Minibinder design against a MarR-family regulator

The target was an EPS-associated transcriptional regulator of the MarR family, from Thermodesulfobacteriota.

Target sequence: MNNTYEKEIRYRLLKLLSHDPHLTQREMSQKMGISLGKINYCLSQLAEKGMVKIGRFKGSKNKIGYIYNLTPGGLEEKARLTLSFLRHKKQEYEEIKKQIEELTKEAEQGGLSIF

Starting binder: SEAEELYNSLSPEQKEQLMELFMQMQEQRQRRGREEMESGEAGYLEDEEEEEEEAKNIAQLREIFGDDLTDEELDAIYDMAFVEYVEMLAERRQ

Computed backbone of the complex, before any changes:
Amino acid sequence: MNNTYEKEIRYRLLKLLSHDPHLTQREMSQKMGISLGKINYCLSQLAEKGMVKIGRFKGSKNKIGYIYNLTPGGLEEKARLTLSFLRHKKQEYEEIKKQIEELTKEAEQGGLSIF
Amino acid sequence: SEAEELYNSLSPEQKEQLMELFMQMQEQRQRRGREEMESGEAGYLEDEEEEEEEAKNIAQLREIFGDDLTDEELDAIYDMAFVEYVEMLAERRQ
């Protein structure tokens, strides 16, 4: 069941791998501050959906020759999530902005100074 | 690479032990991840238990490969096996 939390984790993982595809699962866990289990689960699902291709590469700086590459589908998913989260953040900003304006007006009517 | 050379140097018995341990570790991580994602919790209450399980698994890996490997090298071995596991799953769906 996909929820906002799972989509956030998916987005963060896709973003991380787009910049650093040579990370181990434990390194991903450390960088993202989430459990190894969540990393493993999300990676497995991304691979099953064809959004991440995992393989060995000759000449890898890690000497093990593995890499987690985003496929075209993975890049598309990252872009979709980026736009979705950007939209939600803009909505939150406008709501907070509106709330501040209402509080400011109320404070001015009461003769209060916030600063 | 060092992990590839080490894997290729394993006896058939050691390779079987490694695969069995990997499947155990993979099941633990998958189960825990699924439960945490379904609950919507951050999973921090289970961090201590996860650390204990992982420490036991690392000790078992060291029994197979010896004490010369760093934790980083052991993690890389797991990720290499994970690649094979994921590829196996994709082929089964075909």

All structures and binding outcomes here were computed, and none was measured.

Round 1. Following p.Gln30Ser, p.Glu50Asp and p.Phe82Ile, predicted affinity fell sharply relative to the starting design, the first baseline. Binder Gln30 had hydrogen-bonded to target Asn40 and Ser44, Glu50 to the backbone of target Leu36 and Gly37, and Phe82 had rested against target Leu43, Ile54 and Tyr68. The smaller side chains may have fallen short of these partners, but the variant could not be placed reliably.

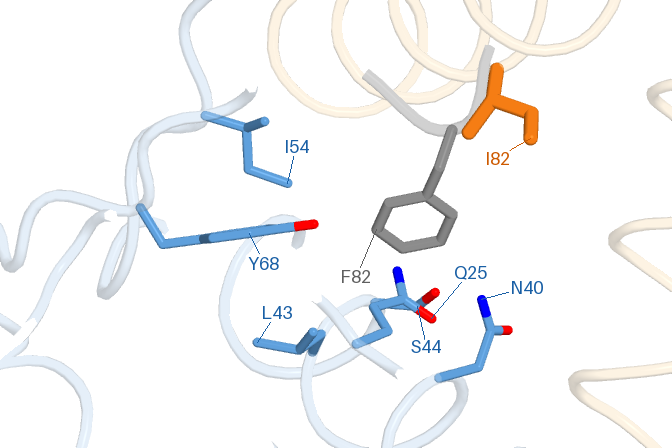
Binder p.Phe82Ile near target Leu43, Ile54 and Tyr68, with the old side chain gray, the new one orange and target residues blue. Only one of the repeated predictions is pictured each time, with dashes for its possible hydrogen bonds; only those that persist from model to model count as bonds in the text.

Round 2. Relative to the baseline, p.Arg34Phe with p.Ala76Thr seemed to disfavor complex formation in the model. Phe34, in binder helix 2, lay against target Tyr41 as arginine had, and position 76 remained marginal to the interface. Binder Tyr78 lost its hydrogen bond to target Asn40, a possible cost that could not be assigned to either mutation.

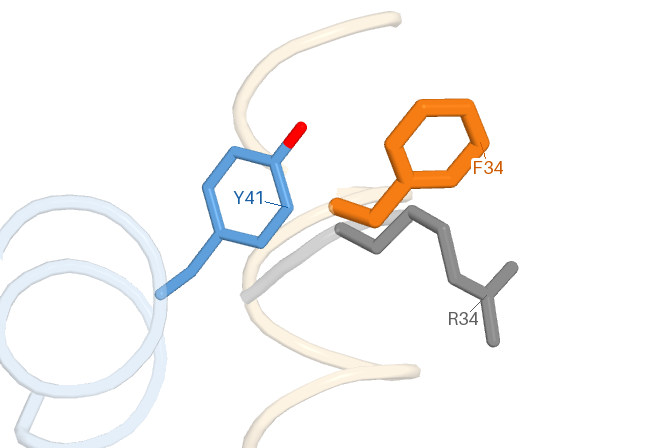
Binder p.Arg34Phe beside target Tyr41.

Round 3. Binding was modelled for p.Phe82His alone, which hurt it. No dependable bound arrangement emerged. Histidine retains a ring but is smaller and more polar, so the patch of target Leu43, Ile54 and Tyr68 probably preferred a large hydrophobic group from binder helix 4.

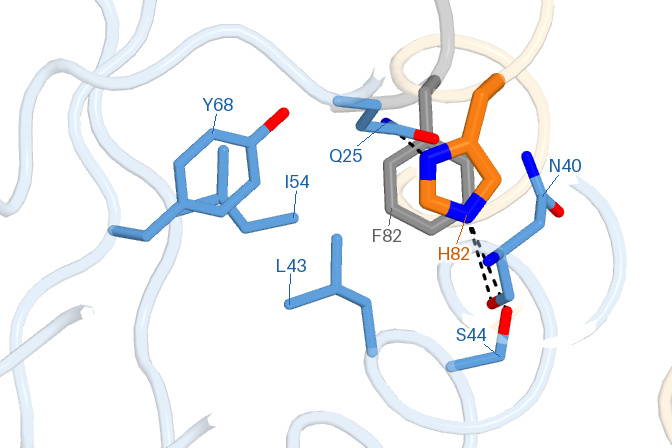
Binder p.Phe82His near target Leu43, Ile54 and Tyr68.

Round 4. Introduced into the baseline, p.Gly43Arg and p.Tyr78Trp produced a large loss in predicted binding. Binder Gly43, in a loop, had grazed target Lys38, and Tyr78 had hydrogen-bonded to target Asn40. Arginine might have been repelled by the lysine, and tryptophan lacks tyrosine's hydroxyl, but the complex was too uncertain to check either idea.

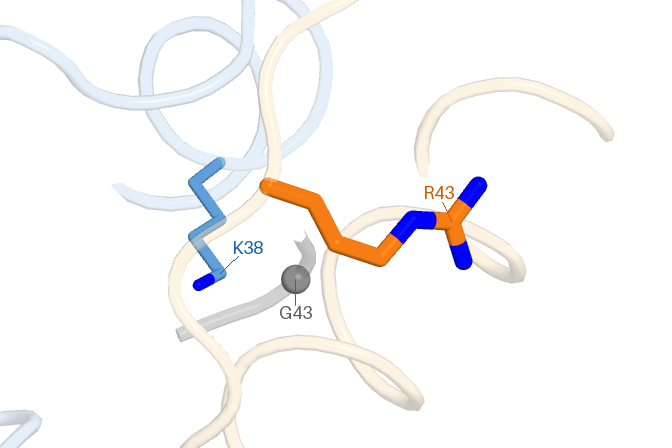
Binder p.Gly43Arg near target Lys38.

Round 5. Predicted affinity decreased after p.Arg29Leu, p.Tyr44Gln and p.Glu54Gln. Binder Leu29 kept the contacts with target Leu36 and Asn40 and removed a positive charge near target Arg26, but neutral Gln54 gave up the salt bridge to that arginine. Binder position 44 had no stable partner either way. The binder shifted, and its Tyr78 and Asp79 lost hydrogen bonds to target Asn40 and Gln25, perhaps outweighing any relief from repulsion.

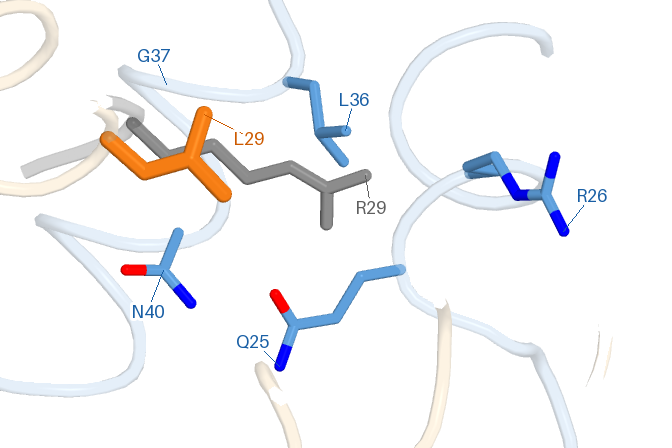
Binder p.Arg29Leu near target Arg26, Leu36 and Asn40.

Round 6. The single mutation p.Val83Pro appeared to favor the modelled complex and entered the baseline. Valine, in binder helix 4, had touched target Ile54, whereas proline reached both Ile54 and Tyr66. Proline often disrupts helices, but here its ring may have suited the aromatic neighbor or usefully adjusted the backbone. Binder Asp79 gained a salt bridge to target Arg26, while Glu54 lost its own.

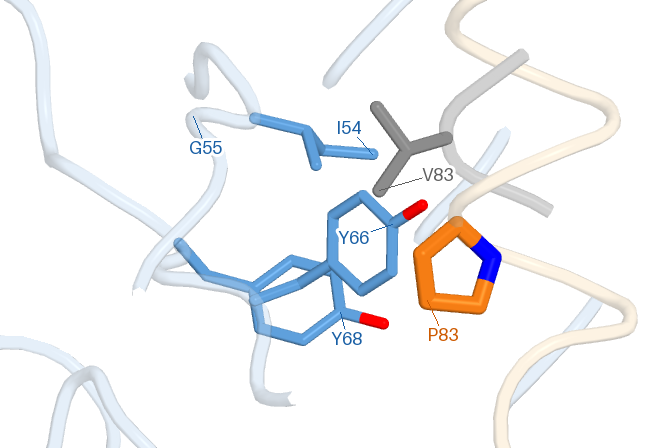
Binder p.Val83Pro near target Ile54, Tyr66 and Tyr68.

Round 7. The combination p.Gln30Glu, p.Gly33Ala and p.Phe82Gln badly hurt predicted binding. Binder Gln30 had bonded to target Asn40 and Ser44, Gly33 had skimmed target Gly37, Lys38 and Tyr41, and Phe82 had covered a patch including target Leu43, Ile54 and Tyr68. No trustworthy placement was found. A polar residue at 82 was a plausible cause, as in round 3, though the added charge or methyl group could have contributed.

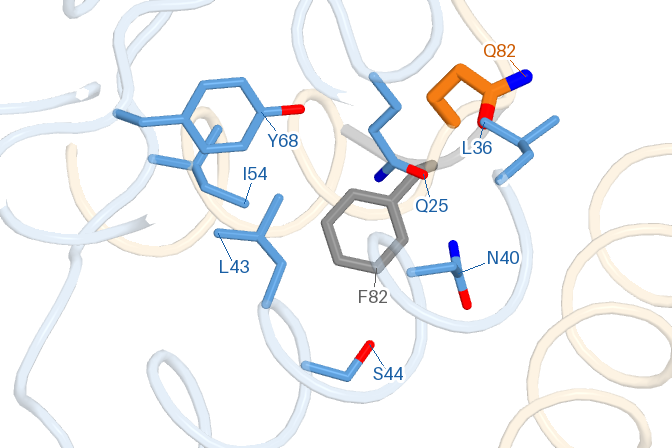
Binder p.Phe82Gln near target Leu43, Ile54 and Tyr68, with the variant laid onto the earlier design's pose.

Round 8. Together, p.Val86Leu and p.Glu87Leu produced a predicted gain in binding, and both were carried forward. Binder Leu86 kept valine's contact with target Ile54 and added Ser44. Leu87 traded a salt bridge with target Arg56 for packing against Ile54, Arg56 and Tyr66. Extra nonpolar coverage of the target's strands apparently outweighed the lost charge pair. The salt bridge from binder Glu54 to target Arg26 also returned.

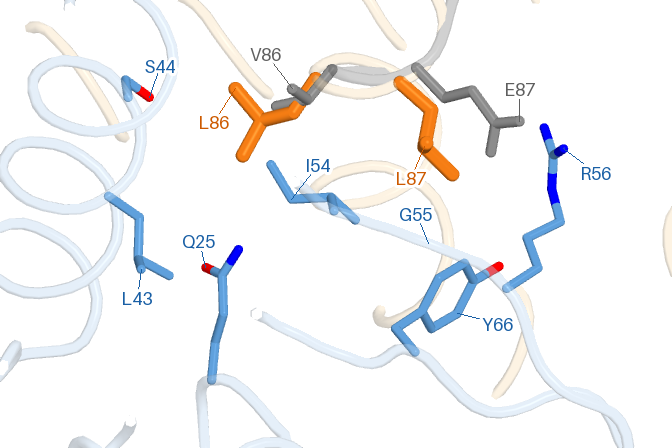
Binder p.Val86Leu and p.Glu87Leu near target Ser44, Ile54, Arg56 and Tyr66.

Round 9. With p.Met37Tyr, p.Tyr78Phe and p.Leu87Phe, computed affinity dropped steeply. Binder Met37 had nestled among target Tyr5, Glu6, Ile9, Lys38 and Tyr41. Tyrosine lost Tyr5 and Lys38, although it gained Cys42 and a hydrogen bond to the Glu6 backbone. Binder Phe87 exchanged target Tyr66 for Gly55, and position 78 stayed peripheral. Rigid rings may have fitted less well than the flexible chains at 37 and 87.

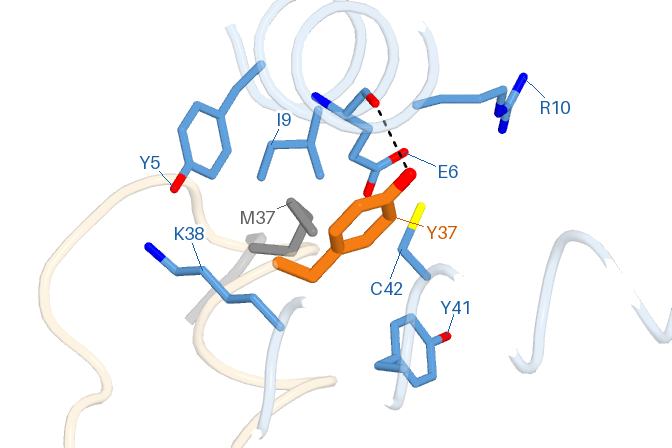
Binder p.Met37Tyr among target Tyr5, Glu6, Ile9, Lys38 and Tyr41.

Round 10. The set p.Glu2Asp, p.Gln30Ala and p.Ala42Pro seemed to favor the predicted complex, and all three joined the baseline. Binder Ala30 gave up packing on target Tyr41 and a hydrogen bond to Ser44, Asp2 had no lasting contact, and Pro42 only brushed target Tyr5 and Lys38. Binder Glu41 gained a backbone hydrogen bond to Lys38. Proline may have steadied that loop, but no mutation was tested separately.

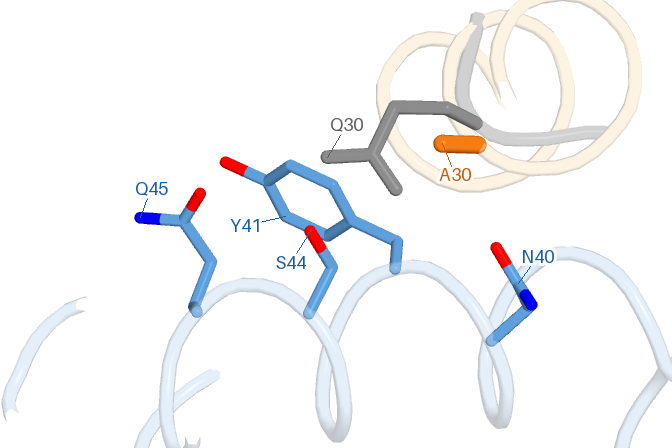
Binder p.Gln30Ala near target Asn40, Tyr41 and Ser44.

Round 11. On evaluation, p.Leu69Tyr hurt predicted binding. Neither residue at this binder loop position held a contact with the target, so the effect was presumably indirect. Binder Gln26 lost its hydrogen bond to target Asn40, and Arg29 came away from target Leu36 and Asn40.

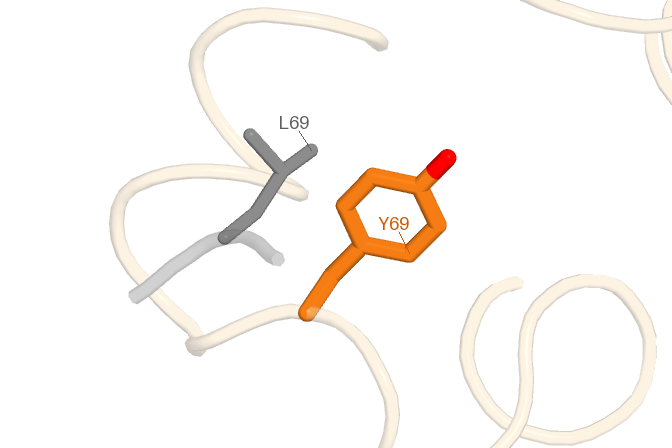
Binder p.Leu69Tyr, with the old binder laid onto the new pose and no target residue close enough to draw.

Round 12. Adding p.Gln60Lys and p.Asp75Leu to the baseline produced a loss in modelled binding. Binder position 60, in helix 3, stayed clear of the target, and Leu75 merely grazed target Arg26, where aspartate had no persistent contact. The contacts did not explain the loss, though a less negative binder might have suited this basic target less well.

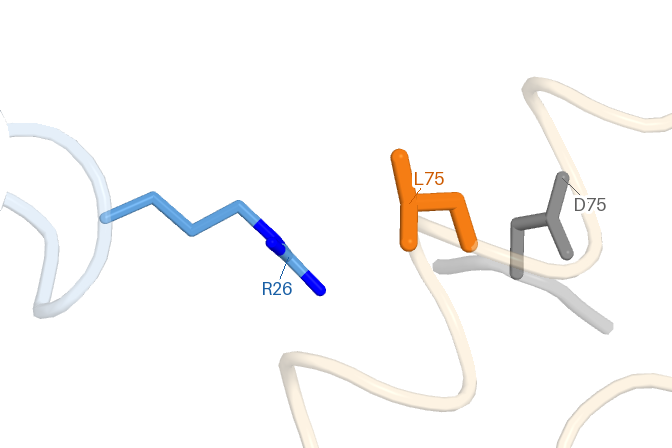
Binder p.Asp75Leu near target Arg26.

Round 13. Predicted affinity decreased greatly following p.Ala81Phe. Neither side chain engaged the target from this position in binder helix 4. Binder Gln26 lost its hydrogen bond to target Asn40, while Glu50 gained bonds to the target backbone. These shifts hardly explained so large a drop, and the bulky ring may instead have disturbed the binder's own packing.

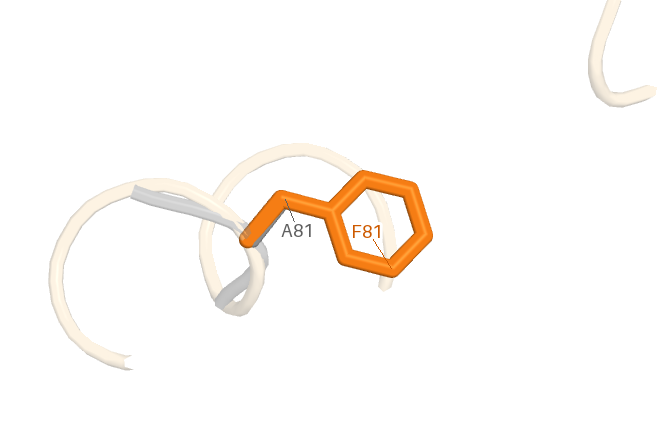
Binder p.Ala81Phe, with no target residue close enough to draw.

Round 14. Paired, p.Glu51Lys and p.Asp75Leu seemed to leave computed complex formation essentially unaffected, and neither was kept. Binder position 51 had no stable partner, and Leu75 again only brushed target Arg26. Neither Leu75 nor reduced negative charge therefore seemed sufficient to explain round 12. The bond from binder Gln26 to target Asn40 also disappeared without net cost.

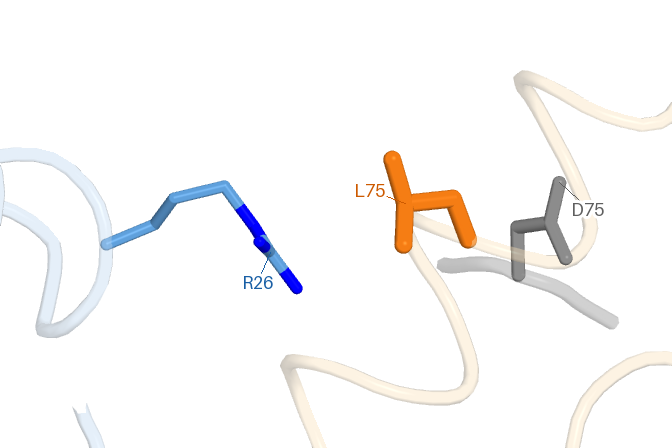
Binder p.Asp75Leu beside target Arg26.

Round 15. The mutation p.Glu41Ala neither helped nor hurt predicted binding appreciably, and the baseline stood. Binder Glu41 had hydrogen-bonded to target Lys38 through its backbone, whereas alanine made only slight contact. Neither that bond nor the acidic side chain appeared essential.

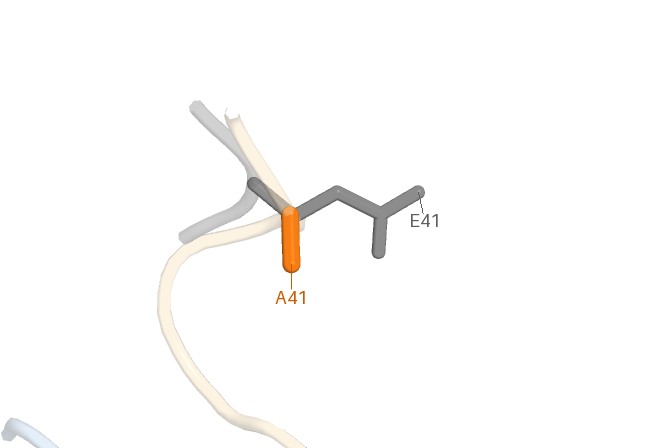
Binder p.Glu41Ala, with no target residue close enough to draw.

Round 16. Introducing p.Glu36Ser and p.Glu54Leu produced a large predicted loss in binding. Binder Ser36 still lay against target Lys38 but lacked glutamate's hydrogen bond to Ser35, and Leu54 could not form the salt bridge to target Arg26. Removing two acids beside basic target residues probably mattered, although their separate costs were unknown.

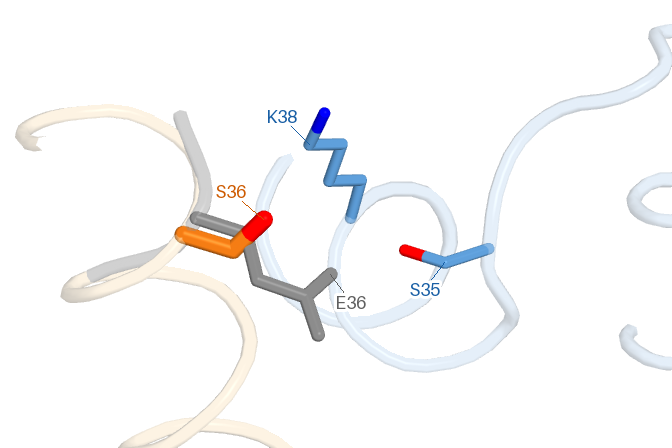
Binder p.Glu36Ser near target Ser35 and Lys38.

The best design was the round 10 baseline, predicted to bind far better than the start. It carried p.Glu2Asp, p.Gln30Ala, p.Ala42Pro, p.Val83Pro, p.Val86Leu and p.Glu87Leu.

Final binder: SDAEELYNSLSPEQKEQLMELFMQMQEQRARRGREEMESGEPGYLEDEEEEEEEAKNIAQLREIFGDDLTDEELDAIYDMAFPEYLLMLAERRQ

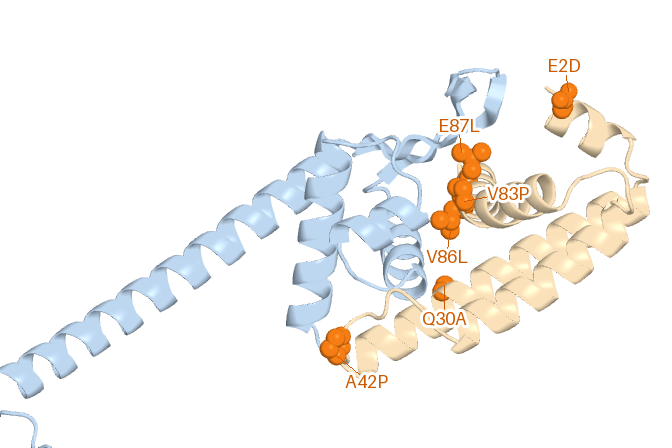
The whole final complex, with the target pale blue, the binder pale orange and side chains that differ from the start as orange spheres.

The predictions favored nonpolar side chains from binder helix 4 against the target's strands: Pro83 on Tyr66, and Leu86 and Leu87 around Ile54. They also favored keeping binder Phe82, although it was not among the final model's main contacts. In helix 2, the preferred design had flexible Met37 against target Tyr5, Glu6, Ile9 and Lys38, Arg34 on target Tyr41, and Gln26 and Arg29 at target Asn40, while alanine sufficed at 30. Binder acids met the target's basic residues, with Glu54 and Asp79 at Arg26, Glu84 at Arg56, and Glu36 beside Lys38 and Ser35.

The predictions disfavored histidine at binder position 82 and aromatic replacements at 69 and 81, even though those two lay off the interface. Less certainly, because the mutations came in groups, they argued against rings at 37 and 87 and against removing the acids at 36 and 54.